Mutational analysis of an antibody Fv modelled against a DUF5615 protein

The target is a DUF5615 domain-containing protein from an unclassified Mesorhizobium. Its site combines charged and polar residues on helices and strands with a loop bearing hydrophobic side chains. All structures and binding changes described here are computed by a model that evaluates predicted interfaces, and none is measured.

Target sequence: MLKLMLDENISPALNKPLWEMQVDTTSTRDRNMLKAGDHEVWKVAQDEDRSVVTINYGDFERLARLTPRHAGLVIIPSGRGRDGQLKLIQSVVESVRAENAVLPSFRGRVFKISEDGTISVEQTPDPQAARVALRVVS

Starting Fv: VH: EVQLQQSGAELVKPGASVKLSCKASGYDITFLIIYWVKQRPGQGPEWIGEIQSKRGTTKFNEKFKSKATLTVDKSSSTAYIQLSSLTSEDSAVYYCSSTPFLRGPGFSGPYWGQGTTLTVSS VL: DVVMTQTPKFLLVSAGDRVTITCKASQSVNDRLAWYQQKPGQSPKLLIYYADRRYTGVPDRFTGSGYGTDFTFTISAVQAEDLAVYFCQQLNSYPSTFGGGTKLEIK

The predicted pose of the binder on its target:
Amino acid sequence: MLKLMLDENISPALNKPLWEMQVDTTSTRDRNMLKAGDHEVWKVAQDEDRSVVTINYGDFERLARLTPRHAGLVIIPSGRGRDGQLKLIQSVVESVRAENAVLPSFRGRVFKISEDGTISVEQTPDPQAARVALRVVS
Amino acid sequence: EVQLQQSGAELVKPGASVKLSCKASGYDITFLIIYWVKQRPGQGPEWIGEIQSKRGTTKFNEKFKSKATLTVDKSSSTAYIQLSSLTSEDSAVYYCSSTPFLRGPGFSGPYWGQGTTLTVSS
Amino acid sequence: DVVMTQTPKFLLVSAGDRVTITCKASQSVNDRLAWYQQKPGQSPKLLIYYADRRYTGVPDRFTGSGYGTDFTFTISAVQAEDLAVYFCQQLNSYPSTFGGGTKLEIK
């Protein structure tokens, strides 16, 4: 089940059309977190298994690198209105649903959408898996 | 609240076709993706395929693409699997399942029907 | 297709024993692995998702771990009501595939 946390620069008017696509969406505005730092927003999102959607890199990309198996991060271009933001978010939702519709997921990945709409994906490494393999050898 | 009620056991002869049903209640079926699983005793379950109820679009495990046909009747809130050219290898329990959109923290989890036993016998 | 190899096929244990079941995937499925319990005559019940997350209402004695290809499911102290078949399902790669199952019986 896909769940999103929209950062302050993403229109909260996207909640309803995303709900109609079966995406459980909330925002920092809905949560009275407009003054909250990125680490606090990140913590709430992880606790609720929500992917963060943001325009700006801020600390979210660093937090993702430090959080193995995080709930996902989606970075979209700035300078878009409500409908432009919706189209970009819809495209990334459709991409993960195409992978497996039973349990689609952003987990453990950072999705960056370029100005032309191209989606690039980076898998966040899980260092625990690598350490377990080394300990077995020794 | 969401329930998937499956049709009763079927006994059919080899070479026939059968149509099994899965009725959704407590949730609008047009917002569901219904998937089907075959489970034979002593073997692991097998994912057959799925149907997006709103548009009728399907995806299949290639193993079952020529064996199974998936449909939905929106007016009766019922999904169907039709199995053709039946052999004894098709004898199994068939489950429908879906993960409805439920708002809240965490994963809402799949709902499973109770299963339909199909016996193909000479 | 991703092949899920589940071991053991059968366990006979005493109440209070620790049970360990493994699933090994033929290629990485990241953390997209679920564990199910299926009691006799019932449909499957979800216990664990994303490899190590307990589903709502699942008792603490059920745990999962792993990432990539090697996954472990543990019952820390088996109870009589845990008599069931247990199986994993990978949800990373199309088509989704299941382990062969482990039948757990209690003396």

Numbering is sequential along each chain. Antibody residues are labelled heavy-chain or light-chain, and unlabelled residues belong to the target. Each variant is compared with the parent, the best design at that point.

Mutating heavy-chain glycine 106 to alanine is predicted to be neutral. This CDR-H3 residue hydrogen-bonds to target Lys3 through its backbone, which alanine does as well. Light-chain Tyr94 gains contact with Ala101, but the parent is retained.

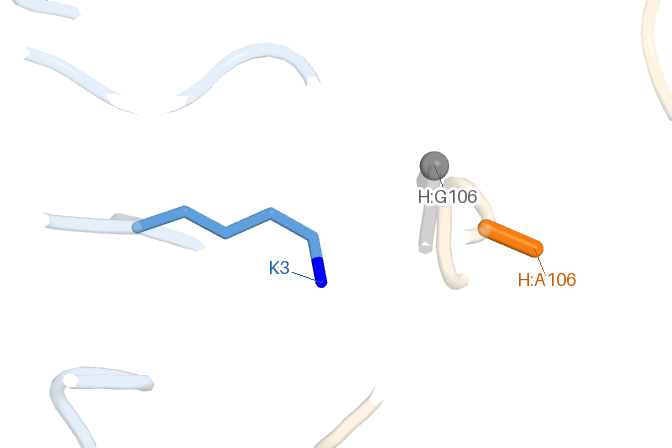
Heavy-chain glycine 106 to alanine beside target Lys3, with the old side chain gray, the new one orange and target residues blue. Here and below, any dashes link polar atoms that lie close in one sampled model; the description keeps to bonds found in a majority of the models.

Combining heavy-chain serine 108 to glycine with light-chain aspartate 31 to asparagine is predicted to impair binding severely. In the parent, the CDR-H3 serine only grazes Met1, while the CDR-L1 aspartate forms a salt bridge with Arg107. The model cannot place the variant reliably. Either the lost charge or a more flexible CDR-H3 could be responsible.

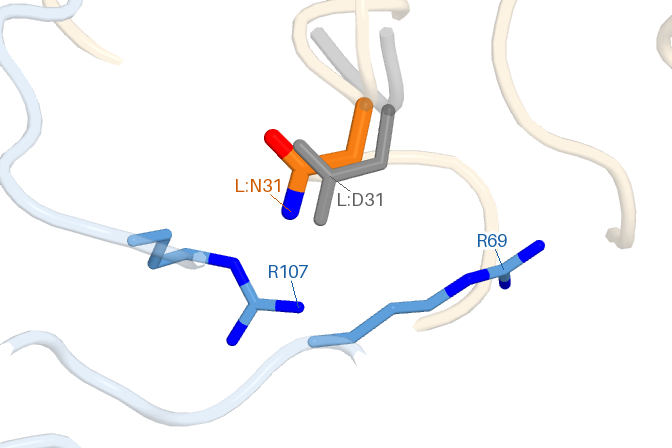
Light-chain aspartate 31 to asparagine, overlaid on the parent pose, with target Arg69 and Arg107.

The variant with heavy-chain glycine 104 to phenylalanine scores far below the parent. The glycine backbone hydrogen-bonds to Lys3 and Asp24, and no dependable pose emerges after the mutation. A bulky ring probably cannot fit where CDR-H3 approaches the target so closely.

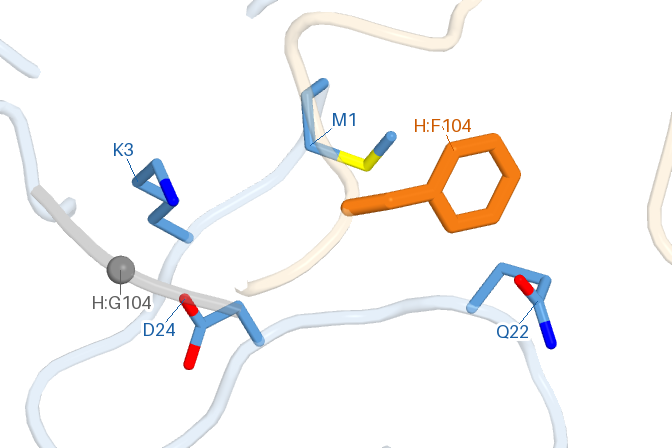
Heavy-chain glycine 104 to phenylalanine, overlaid on the parent pose, with target Met1, Lys3, Gln22 and Asp24.

Changing light-chain tyrosine 50 to alanine is predicted to be strongly deleterious. The CDR-L2 tyrosine rests against Leu103, Ser105 and Arg107, and without it the arrangement of the complex is uncertain. A methyl group presumably cannot replace the broad surface that the ring offers this target loop.

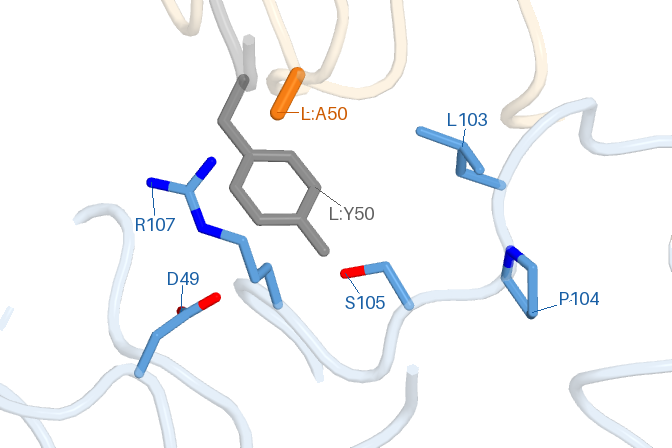
Light-chain tyrosine 50 to alanine, with target Asp49, Leu103, Pro104, Ser105 and Arg107.

Changing heavy-chain leucine 102 to serine is predicted to improve binding. The CDR-H3 leucine only brushes Met1, Lys3 and Asp24, whereas serine hydrogen-bonds to Arg50 and, through its backbone, to Asp24. A small polar residue seems better suited to these charged surroundings. The pose also shifts, bringing heavy-chain Gln52, Lys59 and Phe101 into contact with Gln22, Asn100 and Trp19, respectively. Heavy-chain Tyr35 leaves Val102, and heavy-chain Gly104 loses its backbone bonds. This variant becomes the parent.

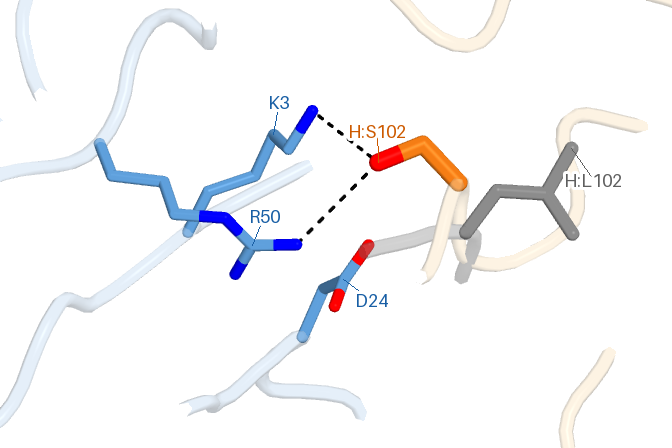
Heavy-chain leucine 102 to serine, with the earlier binder overlaid on the new pose, near target Lys3, Asp24 and Arg50.

With heavy-chain glycine 106 to lysine and light-chain arginine 53 to tyrosine, the Fv is less likely to bind, by the model. The lysine gains a backbone hydrogen bond to Lys3. However, the CDR-L2 arginine's salt bridge with Asp49 and hydrogen bond to the Gln46 backbone give way to glancing tyrosine contacts. The lost charge pair is a plausible cause, although neither mutation is tested alone.

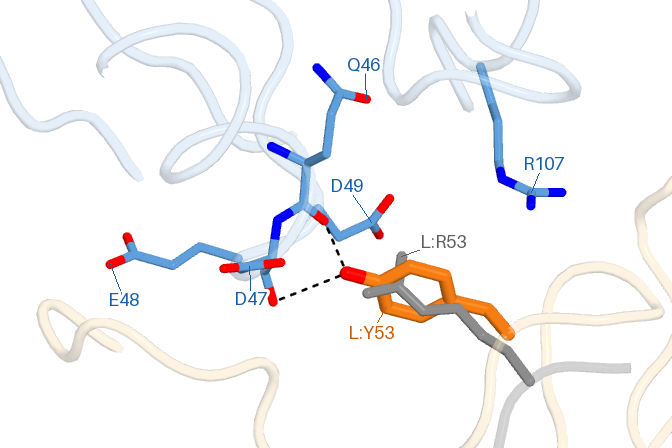
Light-chain arginine 53 to tyrosine, with target Gln46, Asp47, Glu48, Asp49 and Arg107.

Mutating heavy-chain glycine 104 to aspartate is predicted to impair binding greatly. In this parent the glycine lies just within reach of Arg31 and Glu48. Aspartate finds no stable partner, although light-chain Tyr67 gains packing against Arg69. Repulsion from Glu48 or the loss of glycine's backbone freedom may explain the penalty.

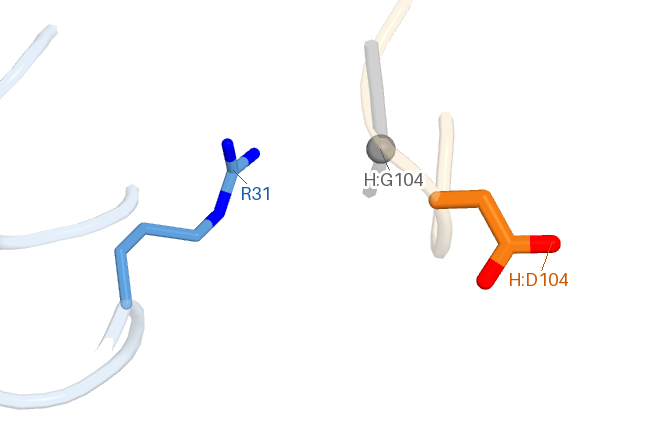
Heavy-chain glycine 104 to aspartate, with target Arg31.

The pair heavy-chain proline 105 to asparagine and light-chain tyrosine 94 to histidine scores below the parent. Where proline skims Glu48, asparagine hydrogen-bonds to Arg31, but heavy-chain Arg103 loses its own bond to that residue. In CDR-L3, histidine keeps the tyrosine's contacts with Asn100 and Val102 but not Ala101. Light-chain Arg32 also loses its hold on Ala101 and the Leu103 backbone and approaches the similarly charged Arg107. A looser fit around this target loop may contribute.

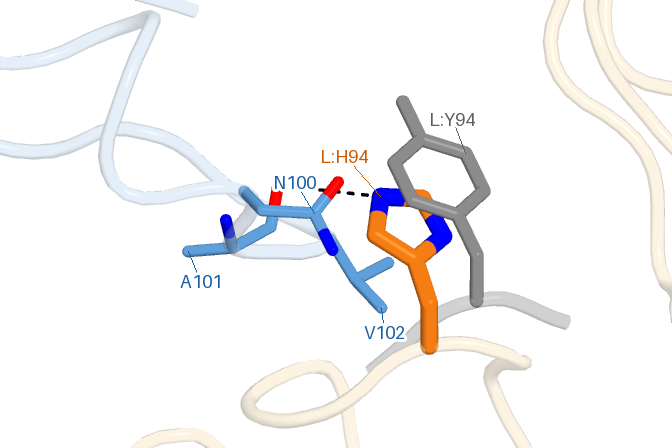
Light-chain tyrosine 94 to histidine, with target Asn100, Ala101 and Val102.

Mutating heavy-chain glutamine 52 to asparagine is predicted to be beneficial. The CDR-H2 glutamine lies against Gln22, whereas asparagine forms a hydrogen bond with it. Shortening the side chain by one methylene apparently positions the amide better. The mutation is carried forward.

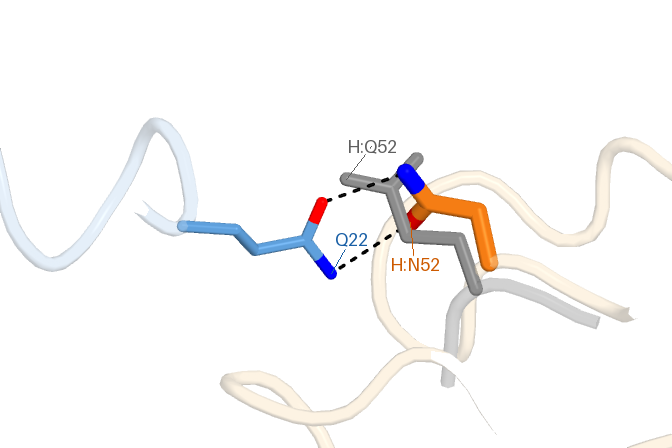
Heavy-chain glutamine 52 to asparagine, with target Gln22.

The pair heavy-chain proline 100 to glycine and heavy-chain glycine 104 to asparagine scores above the parent. The proline's marginal contact with Met1 disappears, while the asparagine packs against Glu48 and hydrogen-bonds to Arg50 and, through its backbone, to Lys3. In the framework, light-chain Tyr49 engages Asp49 and light-chain Gly66 bonds to Arg69. Heavy-chain Thr99 leaves Met1, and heavy-chain Phe101 leaves Gln22 and Val23. A neutral amide may suit this patch of mixed charge better than aspartate or phenylalanine, but the new glycine could also let CDR-H3 rearrange, so the credit cannot be assigned. Both mutations enter the parent.

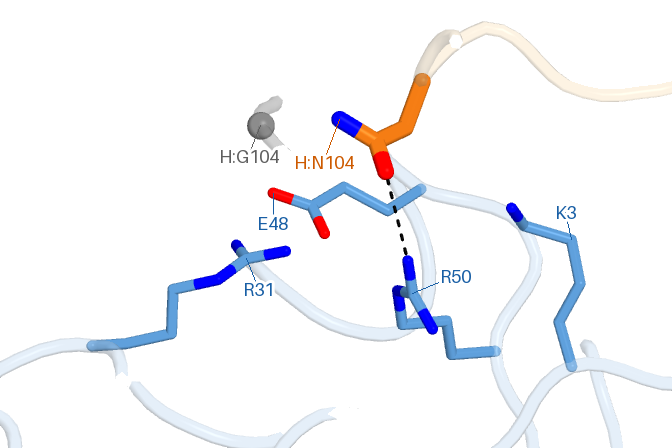
Heavy-chain glycine 104 to asparagine, with the earlier binder overlaid on the new pose, near target Lys3, Arg31, Glu48 and Arg50.

Changing light-chain leucine 91 to methionine leaves predicted binding about the same. Both residues pack against Val102 and form a backbone-to-backbone hydrogen bond with Leu103, suggesting that this CDR-L3 position accepts a similarly sized hydrophobic group. Heavy-chain Asn104 loses its bond to Lys3 at no evident cost. The parent keeps leucine.

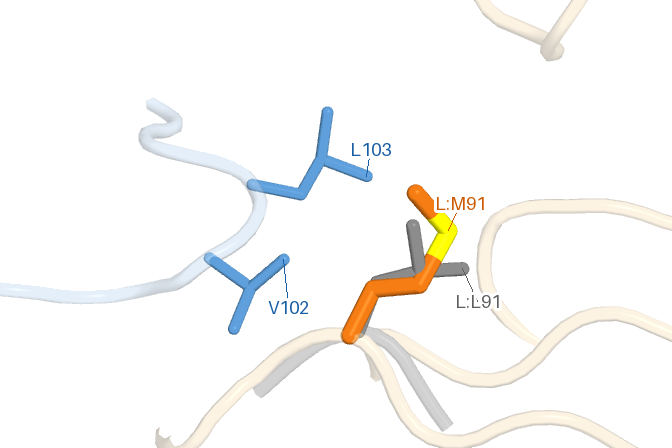
Light-chain leucine 91 to methionine, with target Val102 and Leu103.

Changing light-chain leucine 91 to arginine is predicted to be highly deleterious. Arginine contacts Asn100, Ala101 and Val102 and adds hydrogen bonds, but the pose shifts and the backbone pairing with Leu103 breaks. Light-chain Arg32 also releases Leu103. A long, charged side chain probably disturbs the fit of this hydrophobic stretch more than its new bonds can offset.

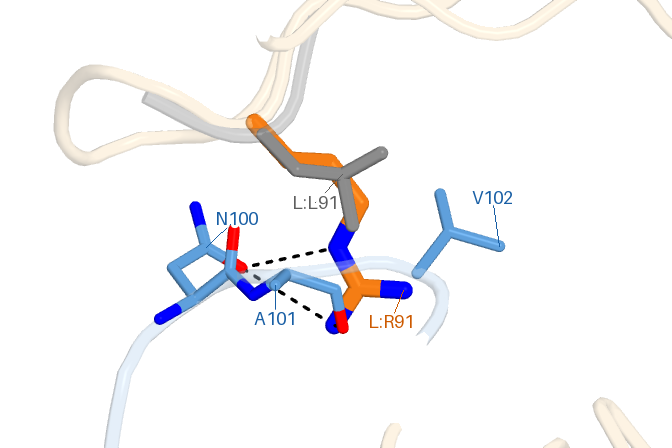
Light-chain leucine 91 to arginine, with the parent overlaid on the new pose, near target Asn100, Ala101 and Val102.

A variant carrying heavy-chain phenylalanine 107 to valine and light-chain tyrosine 94 to leucine is much less likely to bind, by the model. The CDR-H3 phenylalanine sits against Trp19 and Asp24 and makes a backbone hydrogen bond to the latter, whereas valine has no persistent contact. Leucine gives up Ala101, and light-chain Arg32 loses its bond to Leu103. The smaller side chains seem unable to cover the same surfaces as the rings, though their separate costs are unknown.

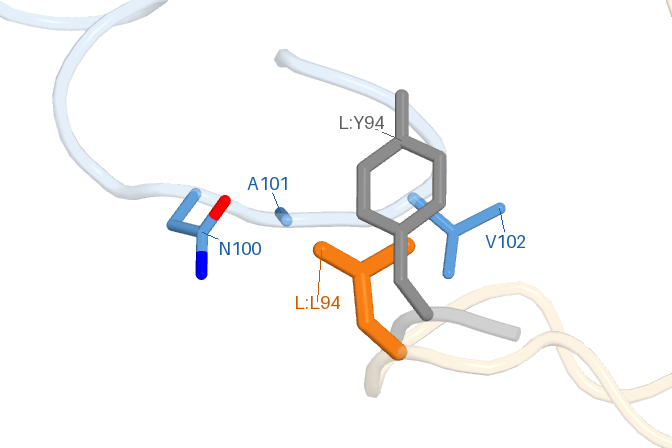
Light-chain tyrosine 94 to leucine, with target Asn100, Ala101 and Val102.

Mutating heavy-chain serine 102 to lysine is predicted to impair binding. In the current parent, serine fits against Lys3 and hydrogen-bonds to the Glu48 backbone. Lysine trades these contacts for backbone bonds to Asp24 and Arg50. Its length and positive charge may be unwelcome near Lys3 and Arg50.

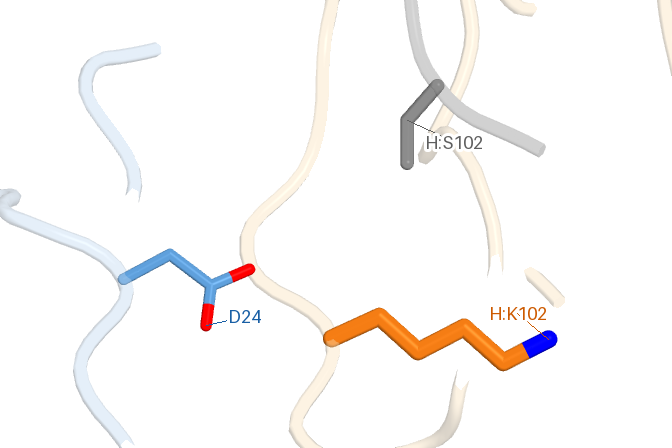
Heavy-chain serine 102 to lysine, with the parent overlaid on the new pose, near target Asp24.

Together, heavy-chain phenylalanine 31 to arginine and heavy-chain phenylalanine 107 to lysine score far below the parent. Both rings lie against Trp19, and neither replacement does. The CDR-H1 arginine makes a backbone hydrogen bond to Gln22, the lysine has no lasting partner, and heavy-chain Lys54 loses contact with Glu20. This suggests that aromatic packing around Trp19 matters, without showing which ring matters more.

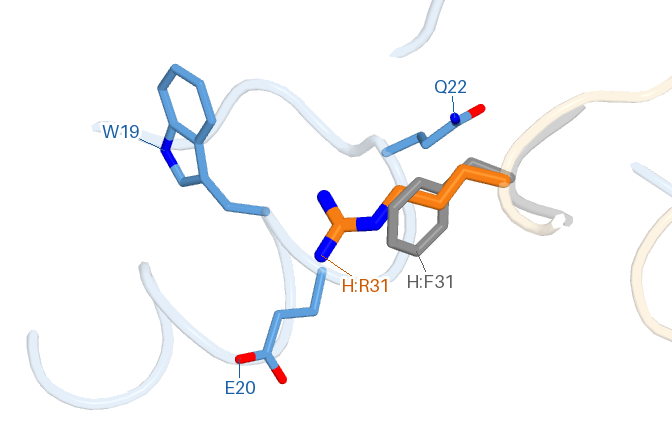
Heavy-chain phenylalanine 31 to arginine, with the parent overlaid on the new pose, near target Trp19, Glu20 and Gln22.

Combining heavy-chain serine 102 to leucine with light-chain serine 96 to threonine is predicted to be deleterious. Leucine loses the serine's contacts with Lys3 and Glu48 and only grazes Asp24 and Arg50, while the CDR-L3 threonine preserves packing against Val102. Given the earlier direct comparison of leucine and serine, the heavy-chain reversion is the likelier cause.

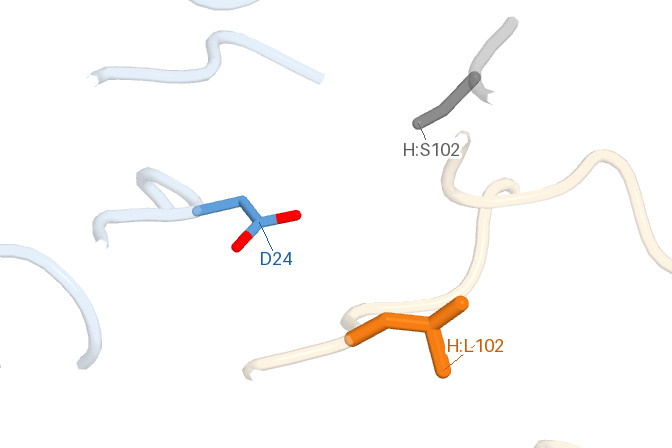
Heavy-chain serine 102 to leucine, with the parent overlaid on the new pose, near target Asp24.

The variant with heavy-chain asparagine 52 to leucine and light-chain tyrosine 94 to valine scores below the parent. Leucine touches Gln22 but lacks the amide that bonds to it, while valine still reaches Asn100, Ala101 and Val102. Heavy-chain Lys59 switches from Asn100 to the Ala101 backbone, and light-chain Arg32 loses its bond to Leu103. The lost hydrogen bonds may outweigh new contacts with Val102 and Arg69, but no single cause is clear.

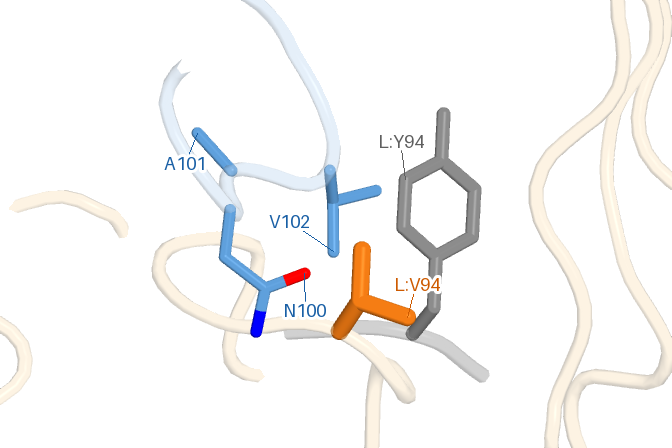
Light-chain tyrosine 94 to valine, with target Asn100, Ala101 and Val102.

The best design overall carries four heavy-chain mutations: glutamine 52 to asparagine, proline 100 to glycine, leucine 102 to serine and glycine 104 to asparagine. It scores far above the starting Fv, and its interface is predicted with confidence.

Final Fv: VH: EVQLQQSGAELVKPGASVKLSCKASGYDITFLIIYWVKQRPGQGPEWIGEINSKRGTTKFNEKFKSKATLTVDKSSSTAYIQLSSLTSEDSAVYYCSSTGFSRNPGFSGPYWGQGTTLTVSS VL: DVVMTQTPKFLLVSAGDRVTITCKASQSVNDRLAWYQQKPGQSPKLLIYYADRRYTGVPDRFTGSGYGTDFTFTISAVQAEDLAVYFCQQLNSYPSTFGGGTKLEIK

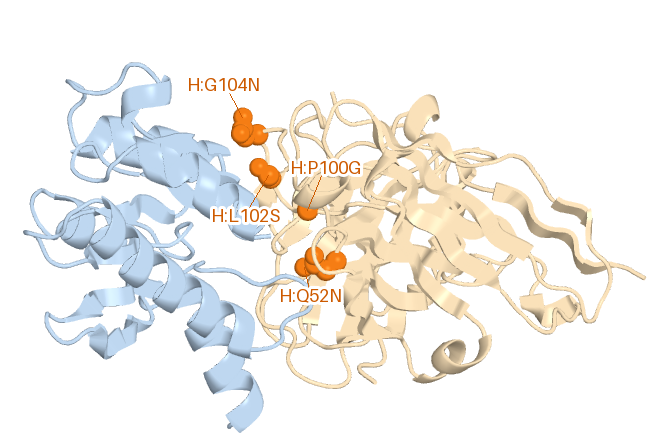
The final complex, with the target pale blue, the binder pale orange and side chains that differ from the start as orange spheres.

Against this target, the predictions favor compact, uncharged polar residues facing the polar patches: heavy-chain Ser102 and Asn104 (the latter tested only with heavy-chain Gly100) near Lys3, Glu48 and Arg50, and heavy-chain Asn52 at Gln22. They favor keeping the aromatic heavy-chain Phe31 and Phe107 against Trp19. The target loop from Asn100 to Arg107 is best served by light-chain Tyr50, by leucine or methionine at light-chain position 91, and probably by light-chain Tyr94. The salt bridges from light-chain Asp31 to Arg107 and light-chain Arg53 to Asp49 also appear worth preserving, although the evidence for these, the two phenylalanines and light-chain Tyr94 comes only from paired mutations. The predictions disfavor a bulky or acidic residue at heavy-chain position 104, leucine or lysine at heavy-chain position 102, arginine at light-chain position 91, and removal of the rings that cover the target's hydrophobic residues.